Designing an antibody against the S4 domain of pseudouridine synthase D

A protein surface that mixes acidic side chains, exposed backbone and nonpolar patches poses a chemical problem: a binder must cover the greasy parts while compensating polar groups for the water they lose. Here that surface belongs to the S4 RNA-binding domain of Escherichia coli ribosomal large subunit pseudouridine synthase D.

The target sequence is: QRLDQALAEMFPDYSRSRIKEWILDQRVLVNGKVCDKPKEKVLGGEQVAINAEIEEEARFEPQDIPLDIVYEDE

The starting antibody Fv is: VH: EVQLVESGGGLVQPGRSLRLSCTASGFIFTNYYMSWVRQAPGKGLEWVAEIRIKSENYHTEYAESVKGRFTISRDDSKSIVYLQMNSLRTEDTALYYCTRVQRLLVAGITGFTFTIDVWGKGTTVTVSS VL: DIQMTQSPSSVSASVGDRVTITCRASQSISSKLNWYQQKPGKAPKLLIYAASNLQSGVPSRFSGSGSGTDFTLTISSLQPEDFASYFCQQGYTLPLTFGGGTKVEME

All structures and binding effects here are model predictions, and experiments might show otherwise. Antibody residues carry H: or L: for the heavy or light chain, target residues have no prefix, and numbering is sequential along each chain. Each mutant is made from, and compared with, the best design so far, called the incumbent.

The first mutant, L:S52T with L:L54H, is computed to be neutral. The threonine gains a backbone hydrogen bond to Q47, and the histidine keeps the one leucine made. Backbone bonds need no particular side chain, which may explain the tolerance. The starting design remains the incumbent.

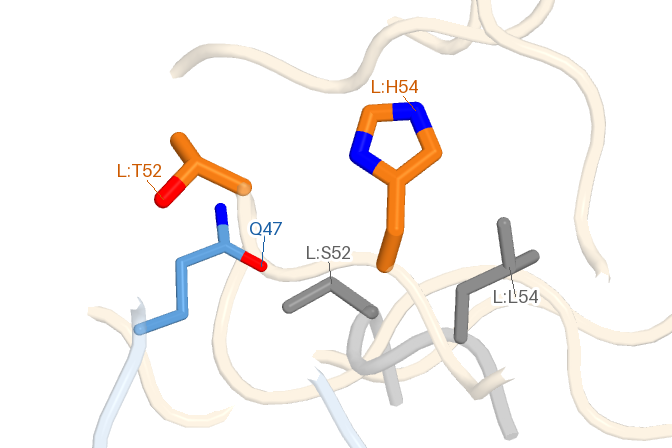
L:S52T and L:L54H are shown near Q47, with old side chains gray, new ones orange and target residues blue. Throughout, dashed lines are the polar contacts of just the one model drawn; the text counts only contacts that most of the models share.

Pairing H:E56D with H:A107G is computed to be slightly unfavorable. Beforehand, the glutamate grazes E53 and I54, and the alanine rests on M10. Glycine removes that methyl group and may loosen the loop, but the mutant cannot be placed reliably, so its contacts are unknown.

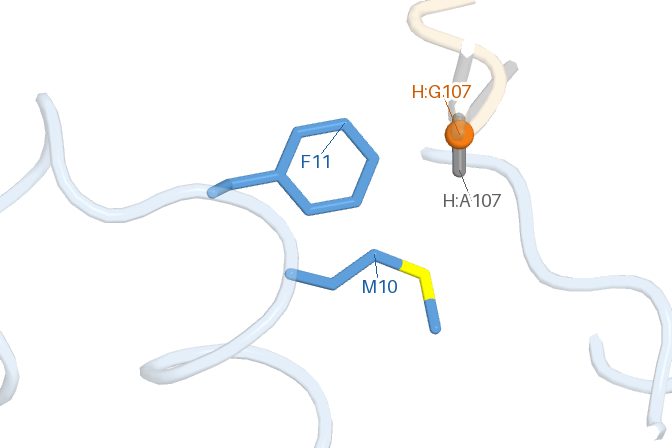
H:A107G is shown with M10 and F11.

For H:N31Y with H:R103L, the computed effect is slightly unfavorable. The original asparagine hydrogen-bonds to R27 and the D25 backbone, while the arginine lies against I54. A bulky tyrosine may fit that polar niche poorly, though an uncertain binding geometry leaves the cause open.

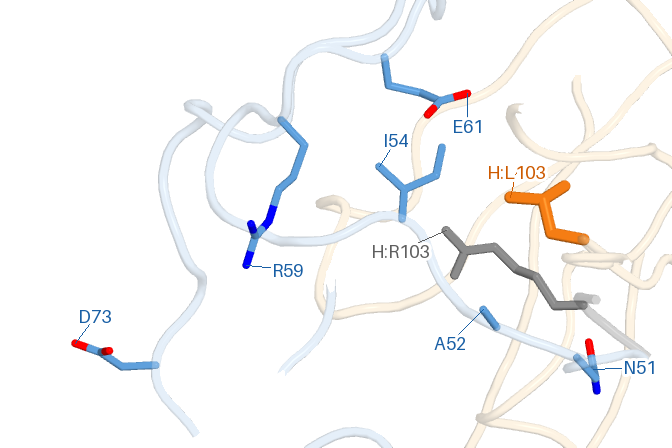
H:R103L is shown with N51, A52 and I54.

The combination of H:L105I and H:A107I is computed to make little difference. H:105 keeps F11, A52 and its backbone bond to I50 but loses Y14 and W22, while H:107 adds F11 to its M10 contact. Nonpolar gains and losses may cancel, and neither mutation is kept.

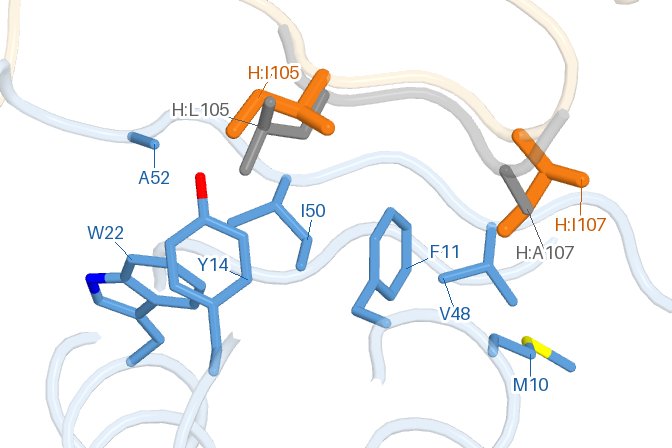
H:L105I and H:A107I are shown among M10, F11, Y14 and W22.

Together, H:I53L and H:R103F are computed to be strongly favorable. Leucine settles against E53, which isoleucine only brushed. Phenylalanine preserves arginine's backbone bonds to N51 and A52 and extends its packing from I54 to A52, E53 and E57. H:Y33 and H:R52 also engage I54. Despite the nearby acids, a ring may suit this patch because I54 and the glutamate stems offer hydrocarbon surface. This mutant becomes the incumbent.

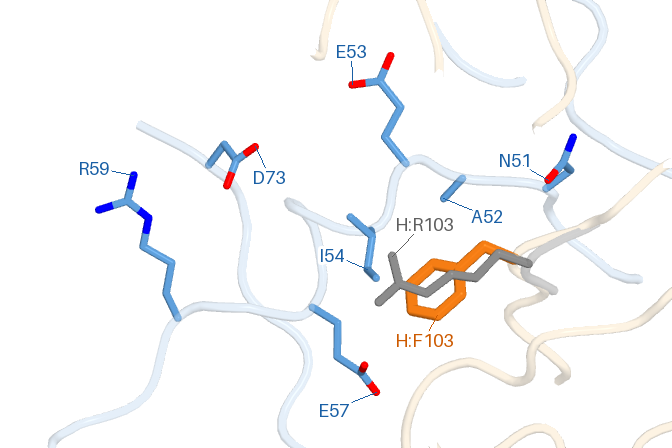
H:R103F is shown with N51, A52, E53, I54 and E57.

A mutant carrying H:E56D, H:Q102M and H:V106I is computed to be neutral. The acid at H:56 trades proximity to E53 for proximity to E55, so like charges remain close. Methionine touches N51 as glutamine did, and H:106 stays marginal. The incumbent stands.

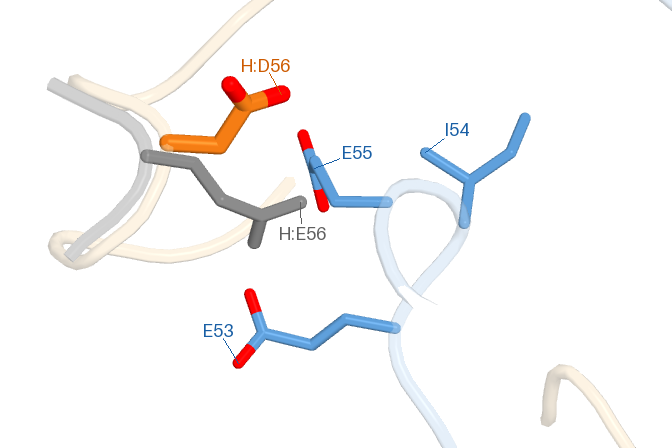
H:E56D is shown beside E53, I54 and E55.

Combining H:E56D with H:I109G is computed to be favorable, and both mutations are carried forward. The shorter acid again leaves E53 for E55, while neither residue at H:109 makes lasting contact. The contacts do not explain the gain, though glycine might let the loop bend more easily.

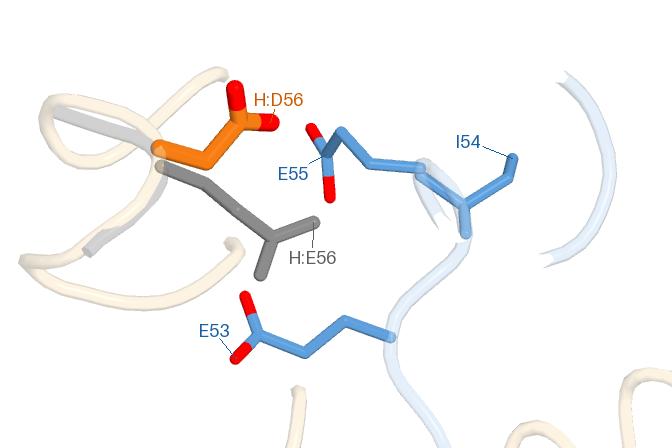
H:E56D is drawn with E53, I54 and E55.

The computed effect of H:V101T, H:Q102M and H:V106I is favorable, making this mutant the incumbent. Methionine now reaches L29 as well as N51, a plausible match for a flexible nonpolar chain, and H:Y32 also meets N51. H:101 makes no stable contact, and H:106 remains peripheral. Since H:Q102M and H:V106I appeared earlier in a neutral mutant, the gain may depend on H:T101 or the surrounding loop.

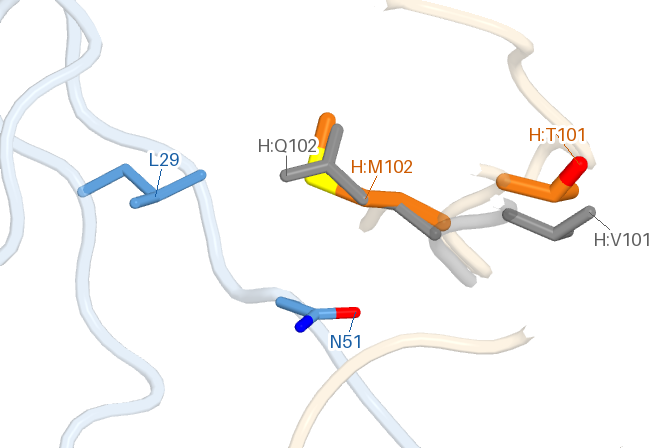
H:Q102M and H:V101T are shown with L29 and N51.

Introducing H:Y33D and H:I106Y is computed to be strongly unfavorable. In the incumbent, H:Y33 covers I54 and hydrogen-bonds to its backbone, while H:I106 skims F11, V48 and A49. Aspartate would put charge beside hydrocarbon, and the new tyrosine might crowd its neighbors, but no dependable complex emerges to test either idea.

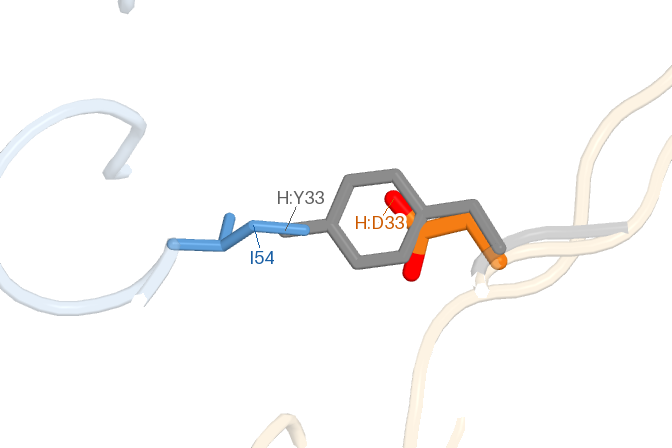
H:Y33D is shown near I54, with the old binder overlaid on the new pose.

The reversions H:D56E, H:M102Q and H:F103R are computed to be strongly unfavorable. Glutamate returns near E53, glutamine loses L29, and arginine loses E57 despite making backbone bonds to N51 and A52. The antibody shifts, and H:Y33 releases I54. Lost packing is a likely cause.

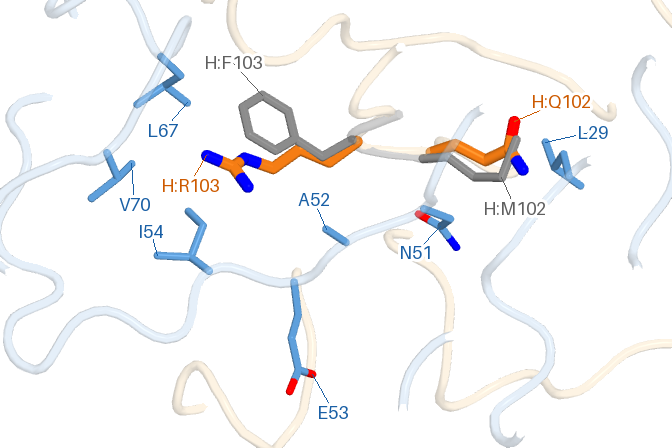
H:F103R and H:M102Q are shown with L29, N51, A52 and I54, with the old binder overlaid on the new pose.

With H:L53I and H:F103R, the computed result is strongly unfavorable. Isoleucine withdraws from E53, and the hydrogen bonds from H:Y33 to I54 and H:S55 to E53 disappear. Arginine forms a salt bridge with E55, but charge pairing apparently cannot replace the fit that leucine and phenylalanine give together.

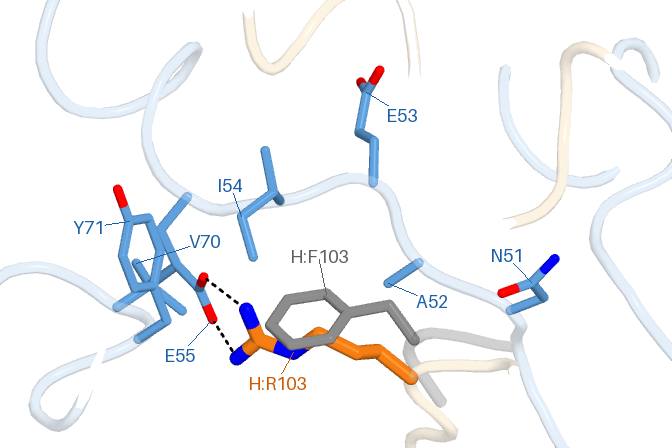
H:F103R is shown with A52, I54, E55 and Y71.

The pair H:Y32L and L:S56L is computed to be unfavorable. The light-chain leucine gains packing against target residues N31, G32 and K33, where serine had little contact, but H:L32 scarcely reaches N51, and H:L53 and H:S55 lose their contacts with E53. The added surface seems not to repay those losses.

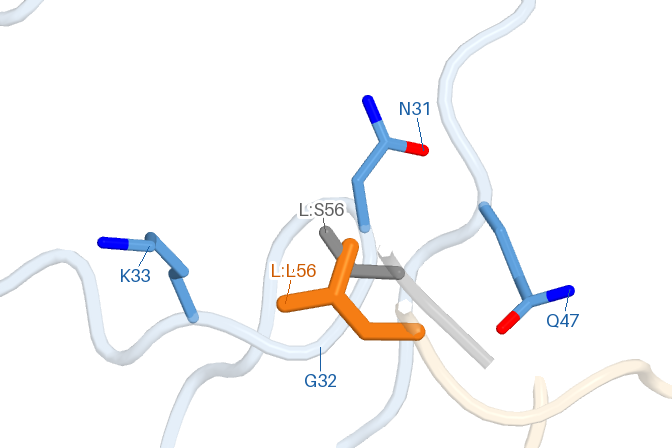
L:S56L is shown with target residues N31, G32, K33 and Q47.

Making H:Y32L, H:M102Q and H:A107Y together is computed to be unfavorable. The new tyrosine keeps M10 and F11 and adds packing and a backbone bond to V48. However, H:32 again retreats from N51, H:102 loses L29, and H:L105 loses packing with Y14 and I50, which together may outweigh the gain.

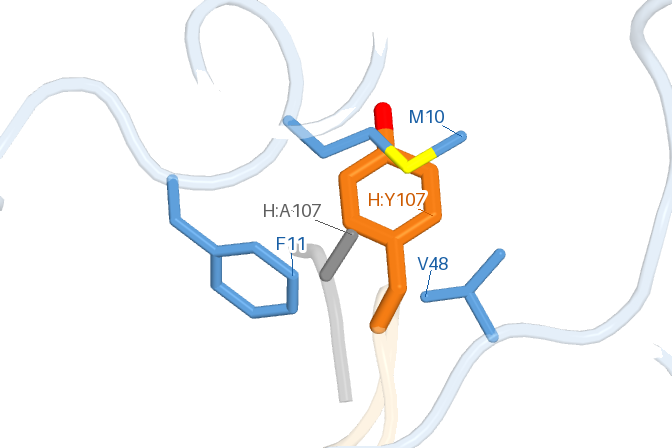
H:A107Y is shown with M10, F11 and V48.

For H:S55N with H:L105I, the computed change is unfavorable. Asparagine retains serine's hydrogen bond to E53. Isoleucine keeps F11 and I50 but exchanges Y14 for W22 and A52, and H:Y32 leaves N51. Both mutants with H:L105I lose Y14, suggesting that leucine's shape reaches it better, although neither isolates the effect.

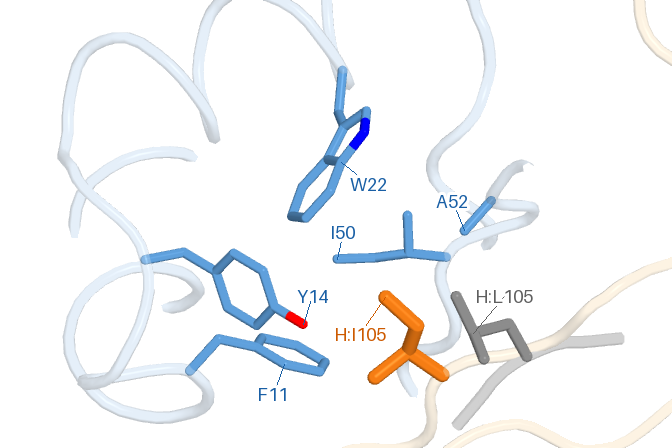
H:L105I is shown among F11, Y14, W22, I50 and A52.

The mutations H:M102T and L:Q55L are computed to be strongly unfavorable. Threonine is probably too short to span L29 and N51 as methionine does, whereas the replaced glutamine only grazes Q47. Without a trustworthy placement, the blame remains uncertain.

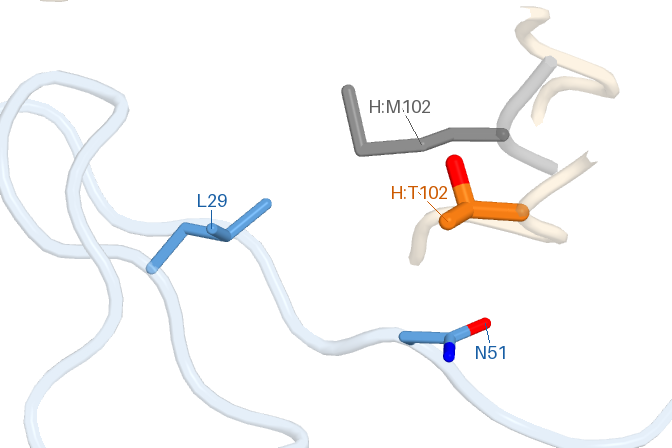
H:M102T is shown with L29 and N51.

Pairing H:I28S with L:L54Q is computed to be neutral, leaving the incumbent in place. Serine exchanges isoleucine's packing against Q26 and V34 for a hydrogen bond to Q26, while L:54 loses its backbone bond to Q47. These positions seem tolerant, though a new hydrogen bond from H:H59 to E72 may compensate.

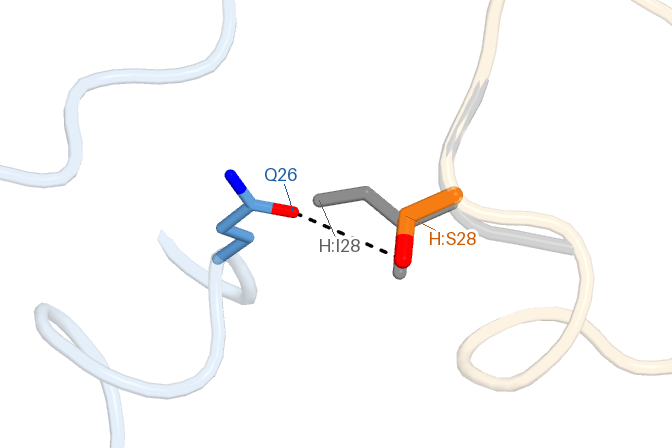
H:I28S is shown near Q26, with the old binder overlaid on the new pose.

The best design overall carries H:I53L, H:E56D, H:V101T, H:Q102M, H:R103F, H:V106I and H:I109G. Its predicted binding is far more favorable than the starting design's, with moderate confidence in the modelled interface.

Its sequence is: VH: EVQLVESGGGLVQPGRSLRLSCTASGFIFTNYYMSWVRQAPGKGLEWVAEIRLKSDNYHTEYAESVKGRFTISRDDSKSIVYLQMNSLRTEDTALYYCTRTMFLLIAGGTGFTFTIDVWGKGTTVTVSS VL: DIQMTQSPSSVSASVGDRVTITCRASQSISSKLNWYQQKPGKAPKLLIYAASNLQSGVPSRFSGSGSGTDFTLTISSLQPEDFASYFCQQGYTLPLTFGGGTKVEME

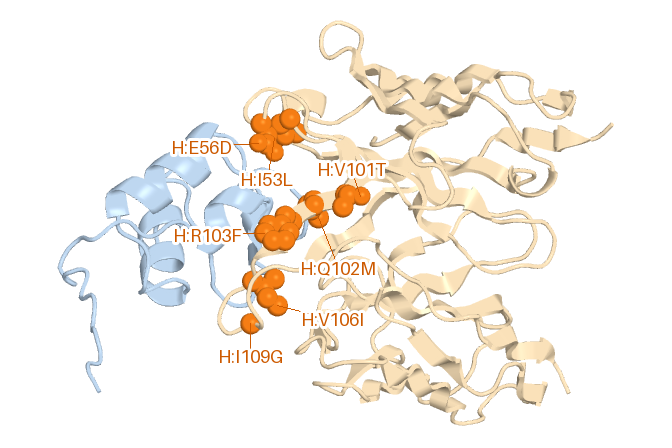
The final complex shows the target in pale blue and the binder in pale orange, with mutated side chains as orange spheres.

The predictions favor a third heavy-chain loop that pairs its backbone with I50 and A52 and covers the neighboring surface with nonpolar side chains: methionine at H:102 against L29 and N51, phenylalanine at H:103 against I54 and E57, and leucine at H:105 against F11 and Y14. Around that loop, they favor tyrosines at H:32 and H:33 to meet N51 and I54, and leucine at H:53 with a hydrogen-bond donor at H:55 to meet E53. Because every mutant combines changes, these preferences are inferences. The predictions argue against shortening H:102, giving up the tyrosines, buying peripheral contacts at the expense of central ones, or choosing arginine at H:103 simply because the target surface is acidic.